# Shaping a nanobody against a DUF721 protein

The target is a DUF721 domain-containing protein from Ignavibacteria, or possibly one domain of it: MFKKFGDVFYSDPAFENIRKTIKNAEITEKFHEIFPGLEDHVTVTKFRNGALSLYVDNSVLKHELKTNDQLMINRINTWFKEEVVTEIKFVNKV

The starting binder is a 113-residue nanobody: DVQLQASGGGSVQAGGSLRLSCVASQNISNFFGLGWYRQVPGSQRERVALIFGSFTSYAGSVEGRFTISRDNAKNSIYLQMNNLKPEDSAVYYCRAEGPPDYWGQGTQVTVSS

Modelled complex:
């Protein structure tokens, strides 16, 4: 099993802030590629310390995302081949 | 691995109806989203309909005419296509959003004027 996509890169603490910044931008940029069809209702507002924050303006969709957050996490982490997301948070404002 | 089998395509006159089916080889509740895409030769696949739990989304060109649904007991999703138009002619593919994406082999829909 391949342990982590960035294991070698992560082992150098001098690059830790750069690796975090690159990963944060990648997840925000790729969210709607990973989950197509949600563009009109879901906005990524923040990703920090493994927590992905979403604003959802449709109550039915928000309920479905909350109920299925582990499926979202699994799909994201498989897409990146790394445990990048550990939690989905739902925020009230963009 | 995951197998998706699409069926129900065929030829129909404009204004007619068809119902597409897609049967998965495993429990469809294991997928985040499920949907239908279509492709005309020489073009990219376009999203037609998406279902995620009880939430549904449609391309503007089919909204009000097409209805996506799911039956977890049969591991199936469906696309009810009403008031069909010649521009709806395409190969229709079902898709499942697992950890990777899975695609069916497609079913041809042909709408004659």
């Amino acid at each position: 099993m391949f342990k982590k996509f960035g294991d070698v890169f992560y082992s150098d603490p001098a690059f830790e802030n750069i690796r975090k910044t690159i990963k944060n931008a990648e997840i925000t940029e790729k969210f709607h590629e990973i989950f197509p069809g949600l563009e009109d209702h879901v906005t990524v507002t923040k990703f920090r310390n493994g927590a992905l924050s979403l604003y959802v303006d449709n109550s039915v969709l928000k309920h479905e995302l909350k109920t299925n957050d582990q499926l979202m996490i699994n799909r994201i982490n498989t897409w990146f081949k790394e445990e990048v997301v550990t939690e989905i948070k739902f925020v009230n404002k963009v | 691995d995951v197998q998706l089998q699409a069926s129900g395509g065929g030829s129909v006159q404009a204004g007619g109806s068809l119902r597409l089916s897609c049967v998965a080889s495993q429990n469809i509740s294991n997928f985040f989203g499920l949907g239908w895409y279509r492709q005309v030769p020489g073009s990219q696949r376009e999203r037609v309909a998406l279902i995620f739990g009880s939430f549904t989304s449609y391309a503007g060109s089919v909204e009000g005419r097409f209805t996506i649904s799911r039956d977890n007991a049969k591991n199936s999703i469906y696309l009810q296509m009403n008031n069909l138009k010649p521009e709806d002619s395409a190969v229709y593919y079902c898709r499942a959003e697992g950890p990777p994406d899975y695609w069916g082999q497609g079913t041809q829909v042909t709408v004659s004027s």

Numbering runs sequentially along each chain and follows no antibody scheme. All structures and binding changes here are computed predictions, unconfirmed by measurement.

The site combines target loops, including Phe35 to His41, with helical surface between Leu61 and Thr78. From the binder's CDR1, Phe32 rests on the target's Phe35, Leu38, Leu65 and Met72. From CDR2, Leu50, Phe52, Ser54 and Phe55 spread across loop and helix. CDR3 gathers around the target's Arg75 and Thr78, while framework Arg47 forms a salt bridge with the target's Glu39.

Each step makes one or more swaps in the binder, starting from the best design so far, and is judged against that design.

## 1. Positions 30, 31, 53 and 98

Asparagine 30 to arginine, phenylalanine 31 to histidine, glycine 53 to aspartate and glycine 98 to isoleucine are evaluated together, and the predicted effect on binding is strongly unfavorable. Originally, Asn30 and Phe31 graze the target's Leu71, Gly53 grazes its Glu64, and the Gly98 backbone hydrogen-bonds to its Arg75. The variant cannot be placed reliably and is dropped, with no single swap identifiable as the cause.

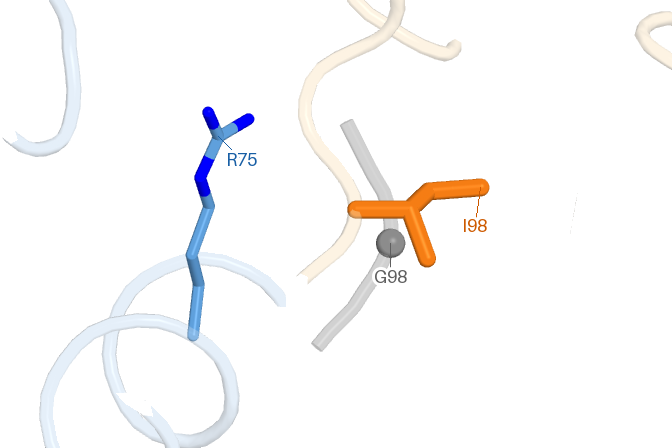
Glycine 98 to isoleucine beside the target's Arg75, with the old residue gray, the new one orange and the target blue. Each close-up shows one of several predicted models, with close polar atoms joined by dashes; only those that persist from model to model count as bonds in the text.

## 2. Position 32

Calculations indicate that phenylalanine 32 to leucine favors complex formation. Leucine keeps the packing against the target's Phe35, Leu65 and Met72 but gives up Leu38, and the binder's Ser54 loses its hydrogen bonding to the target's Glu64. A smaller hydrophobic side chain may fit this patch well enough to outweigh those losses. Leu32 is carried forward.

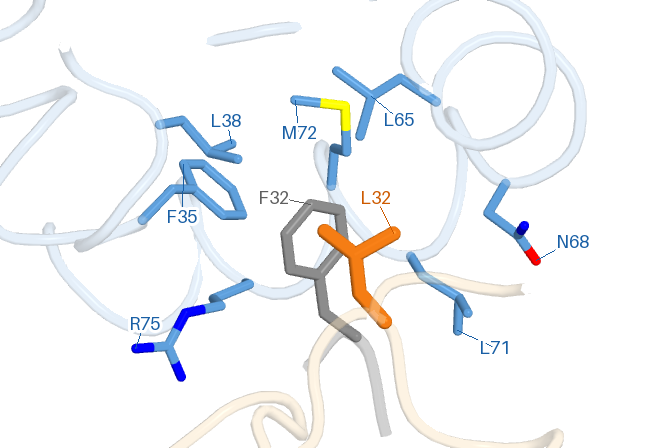
Phenylalanine 32 to leucine among target residues including Phe35, Leu38, Leu65 and Met72.

## 3. Position 101

With aspartate 101 changed to glutamine, binding is expected to decrease. This CDR3 aspartate forms a salt bridge with the target's Arg75, whereas neutral glutamine finds no lasting partner. The binder shifts: its Arg47 trades the target's Glu39 for Asp40, and its Leu32 leaves the target's Phe35 and Leu65 for Leu71. The charge pair probably helps hold the pose, and Asp101 stays.

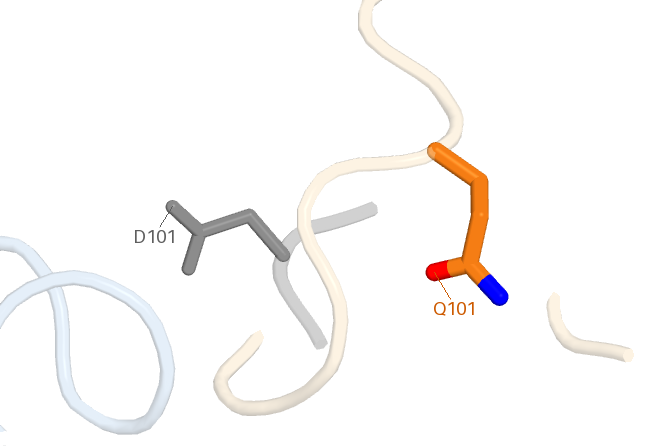
Aspartate 101 to glutamine, with the old binder laid onto the new pose.

## 4. Position 57

For serine 57 to valine, the computed call on binding is favorable. Both side chains only brush the target's Gly37 from CDR2, and the binder's Leu50 stops packing on that glycine, so the contacts do not explain the gain. Val57 is kept.

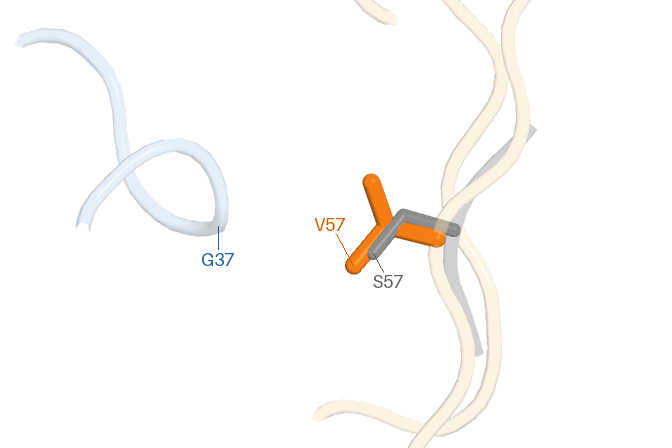
Serine 57 to valine near the target's Gly37.

## 5. Position 55

Calculations indicate that phenylalanine 55 to asparagine strongly disfavors complex formation. The ring lies against the target's His41, Asn58 and Leu61, and with asparagine no dependable pose emerges. A small polar amide probably cannot replace that broad packing surface. Phe55 remains.

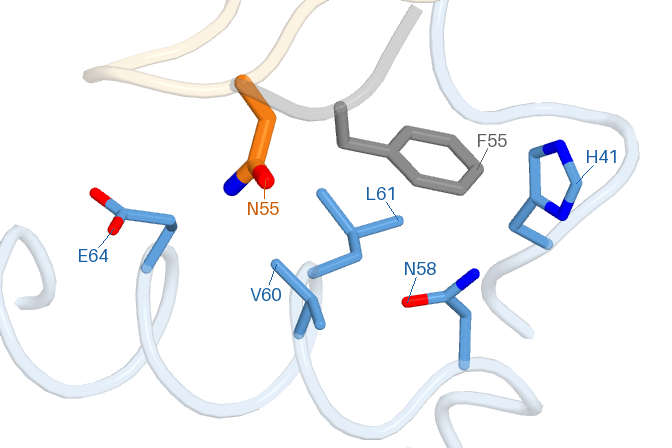
Phenylalanine 55 to asparagine with the target's His41, Asn58, Val60, Leu61 and Glu64.

## 6. Position 30

After the swap of asparagine 30 to phenylalanine, binding is expected to stay level with the best design so far. Either residue merely skims the target's Leu71, so the added hydrophobic surface in CDR1 appears to go unused. The swap is set aside.

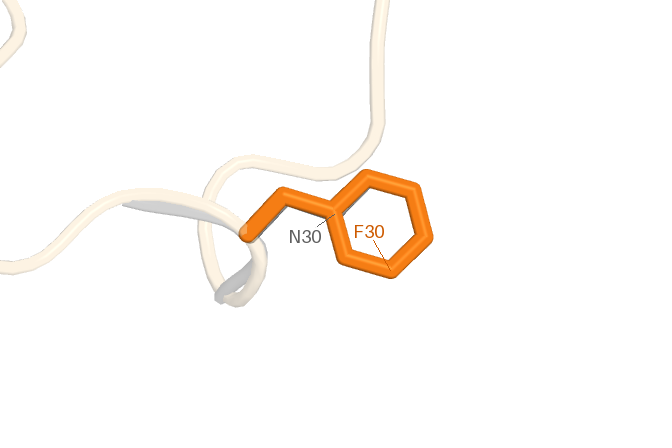
Asparagine 30 to phenylalanine, with no target residue near enough to draw.

## 7. Position 29

Serine 29 to asparagine is evaluated, and the predicted effect is neutral. Both polar residues sit at the fringe of the target's Asn68 and Leu71, and the amide gains no hydrogen bond to them. CDR1 keeps Ser29.

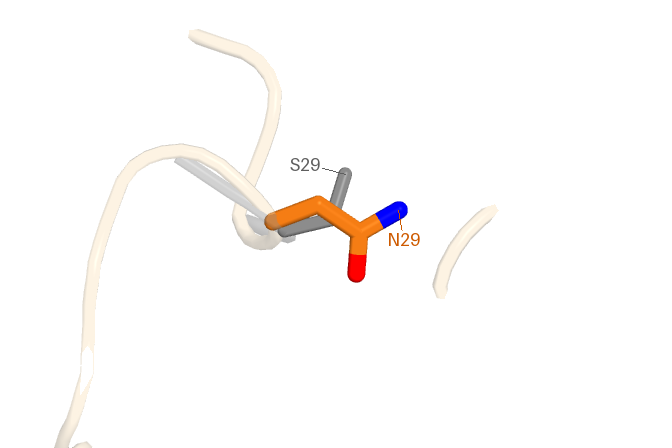
Serine 29 to asparagine in close-up.

## 8. Position 29

Calculations indicate that serine 29 to tyrosine is neutral toward complex formation. Even this large ring only grazes the target's Leu71. Elsewhere, the binder's Arg95 gains packing on the target's Pro36 while its Leu32 loses the target's Met72, changes that may offset each other. Ser29 stays.

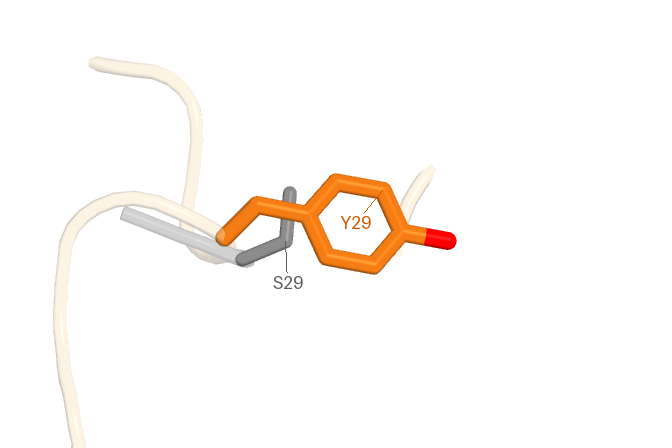
Serine 29 to tyrosine, with no target residue in drawing range.

## 9. Position 55

With phenylalanine 55 changed to threonine, binding is expected to fall sharply. Without the ring against the target's His41, Asn58 and Leu61, the binder again has no trustworthy placement. Threonine and asparagine are both small and polar, which suggests a need for bulk, hydrophobicity or both. Phe55 is retained.

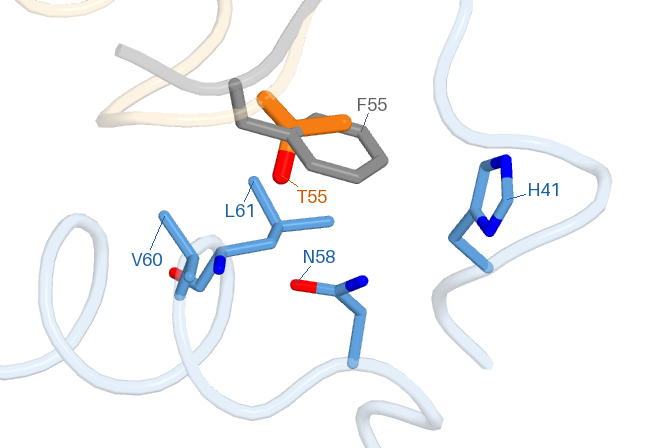
Phenylalanine 55 to threonine, laid onto the earlier design's pose beside the target's His41, Asn58, Val60 and Leu61.

## 10. Positions 97 to 100

Glutamate 97 to isoleucine, glycine 98 to alanine, proline 99 to valine and proline 100 to tyrosine are evaluated together, and the computed call is favorable. Ile97 keeps the packing on the target's Arg75 and adds its Pro36, while Ala98 preserves the backbone hydrogen bond to that arginine. Val99 reaches the target's Asn74 as well as Thr78. Tyr100 also leans on Thr78, where proline only brushed Arg75.

Elsewhere, the binder's Leu50 and Val57 settle on the target's Pro36 and Gly37 respectively, and its Leu32 loses the target's Leu65. Broader nonpolar packing by CDR3 plausibly explains the gain, though no swap can be credited alone. All four are carried forward.

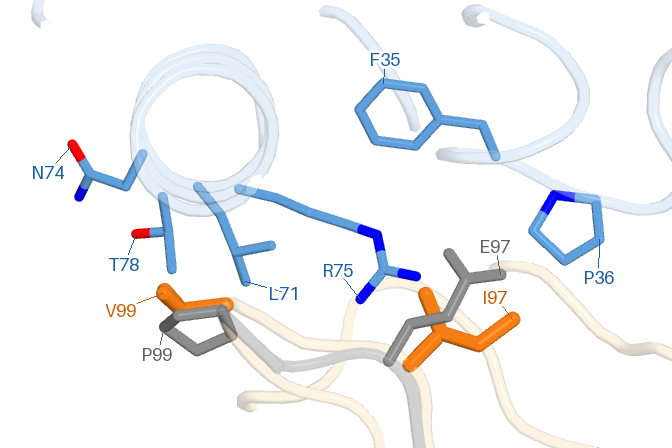
Proline 99 to valine and glutamate 97 to isoleucine among target residues including Pro36, Asn74, Arg75 and Thr78.

## 11. Position 100

Calculations indicate that tyrosine 100 to threonine neither favors nor disfavors the complex. Ring packing on the target's Thr78 gives way to a backbone hydrogen bond with its Arg75, apparently an even trade. Tyr100 stays.

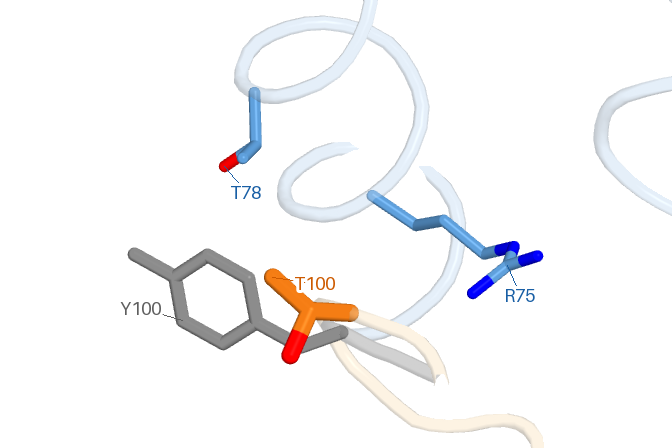
Tyrosine 100 to threonine beside the target's Arg75 and Thr78.

## 12. Position 50

After the swap of leucine 50 to phenylalanine, binding is expected to decrease. Leucine sits against the target's Pro36, which the larger ring hardly reaches. A rigid, flat side chain may fit this loop less well than a branched one. Leu50 is retained.

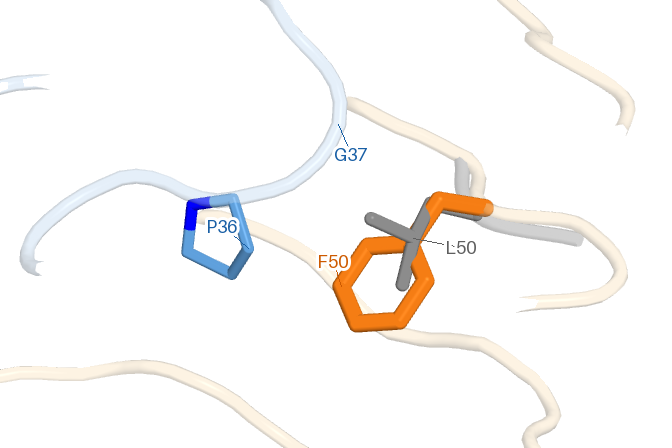
Leucine 50 to phenylalanine by the target's Pro36 and Gly37.

## 13. Positions 50, 53, 55 and 95

Leucine 50 to phenylalanine, glycine 53 to tyrosine, phenylalanine 55 to aspartate and arginine 95 to threonine are evaluated together, and the prediction is strongly unfavorable. In a shifted pose, Tyr53 packs against the target's Glu64, Leu65 and Asn68, hydrogen-bonding to the last. However, Asp55 only skims the target's Gly37, His41 and Leu61, Phe50 hardly meets its Pro36, and Thr95 has no stable partner.

The binder's Leu32 also loses the target's Asn68 and Met72. Earlier single swaps make positions 50 and 55 likely contributors, but the effects cannot be separated here. The whole set is dropped.

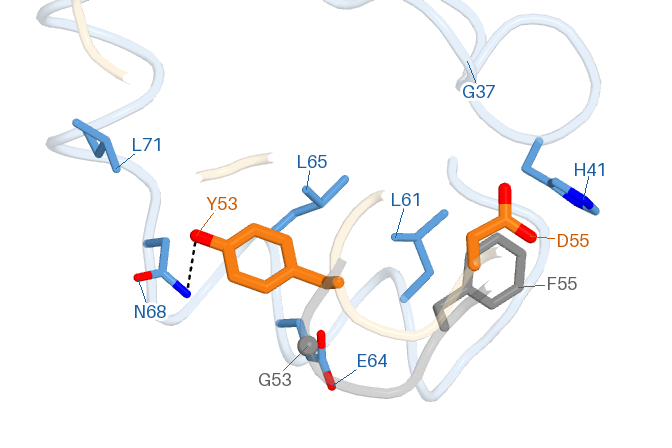
Phenylalanine 55 to aspartate and glycine 53 to tyrosine among target residues including His41, Leu61, Glu64 and Asn68.

## 14. Position 99

Calculations indicate that valine 99 to glutamine is neutral toward complex formation. Glutamine still lies against the target's Asn74 and replaces packing on its Thr78 with a hydrogen bond. Threonine offers both a methyl and a hydroxyl, which may let it accept either partner. Val99 remains.

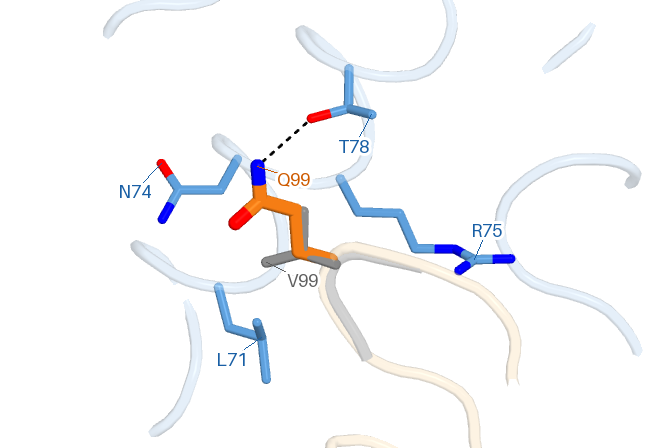
Valine 99 to glutamine with the target's Leu71, Asn74, Arg75 and Thr78.

## 15. Position 100

With tyrosine 100 changed to glutamine, binding is expected to hold level. Glutamine loses the packing on the target's Thr78 and only brushes its Arg75, suggesting that the ring's contact contributes little. The swap is not adopted.

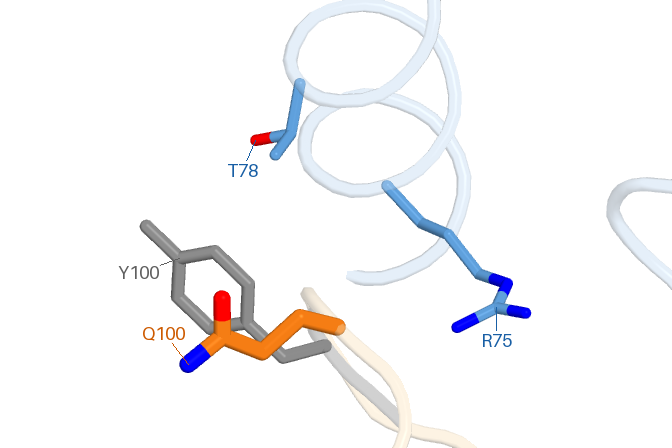
Tyrosine 100 to glutamine near the target's Arg75 and Thr78.

## 16. Position 95

For arginine 95 to alanine, the computed call is neutral. This CDR3 arginine places a positive charge near the target's Arg75, while alanine makes no lasting contact. Removing a like charge can help in principle, but any repulsion here seems small or compensated. Arg95 stays.

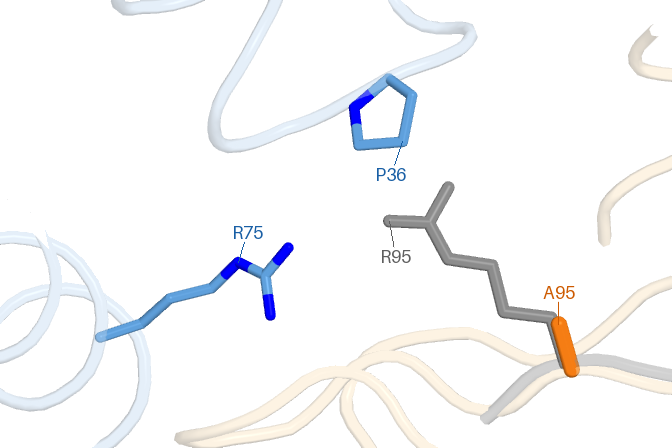
Arginine 95 to alanine with the target's Pro36 and Arg75.

## 17. Position 34

Calculations indicate that leucine 34 to methionine leaves complex formation about the same. Neither hydrophobic side chain steadily engages the target from this CDR1 position, which fits the lack of effect. Leu34 is retained.

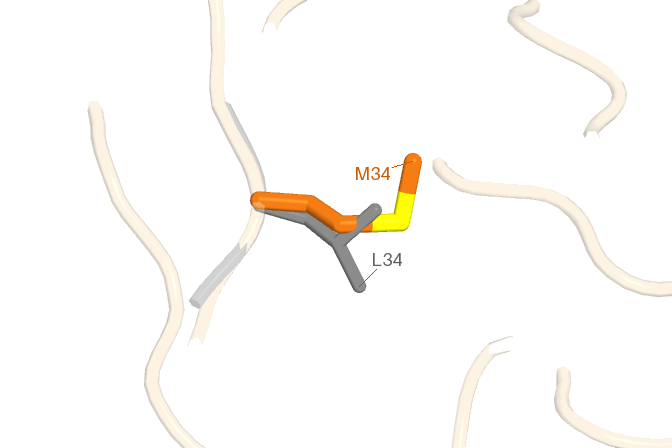
Leucine 34 to methionine, with no target residue close enough to show.

## 18. Position 100

After the swap of tyrosine 100 to leucine, binding is expected to stay level with the best design so far. Leucine only grazes the target's Arg75 and Thr78, giving up the ring's packing. Since threonine and glutamine also fare about as well as tyrosine, the position appears permissive. Tyr100 stays.

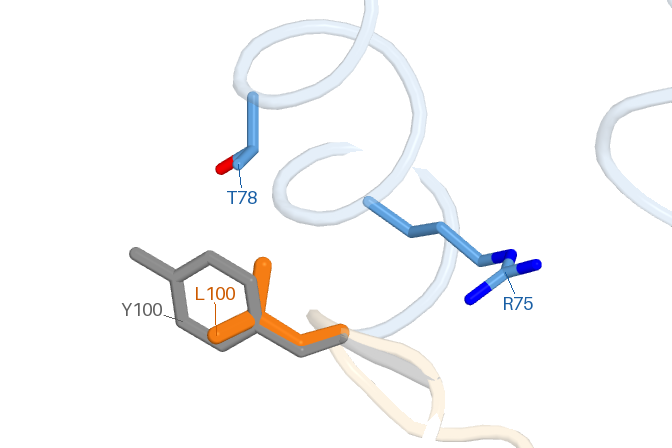
Tyrosine 100 to leucine next to the target's Arg75 and Thr78.

## The resulting design

The best design overall carries Leu32, Val57, Ile97, Ala98, Val99 and Tyr100, from steps 2, 4 and 10. It is predicted to bind far better than the start, and its interface is modelled with confidence.

Its sequence is: DVQLQASGGGSVQAGGSLRLSCVASQNISNFLGLGWYRQVPGSQRERVALIFGSFTVYAGSVEGRFTISRDNAKNSIYLQMNNLKPEDSAVYYCRAIAVYDYWGQGTQVTVSS

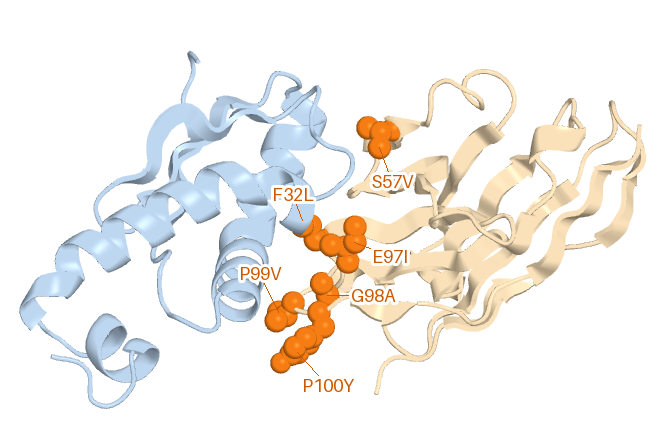
The final complex, with the target pale blue, the binder pale orange and side chains that differ from the start as orange spheres.

## What this target wants

The predictions favor a large hydrophobic side chain at binder position 55, with phenylalanine against the target's His41, Asn58 and Leu61, and a negative charge at 101, with aspartate paired to the target's Arg75. They prefer leucine to phenylalanine both at 32, which finally faces the target's Phe35, Asn68, Leu71 and Met72, and at 50, beside its Pro36.

They also favor valine over serine at binder position 57, and Ile97, Ala98, Val99 and Tyr100 as a group along the target's Pro36, Asn74, Arg75 and Thr78. Within that group, 99 tolerates glutamine and 100 accepts varied side chains. The binder's Arg47 pairs with the target's Glu39, and its Phe52 rests on the target's Leu38 and Leu61, although no swap tests either.

The swaps to avoid, by these predictions, are small polar residues at binder position 55, loss of the charge at 101, and phenylalanine at 50. The single swaps tried at 29, 30, 34 and 95 bring no expected gain.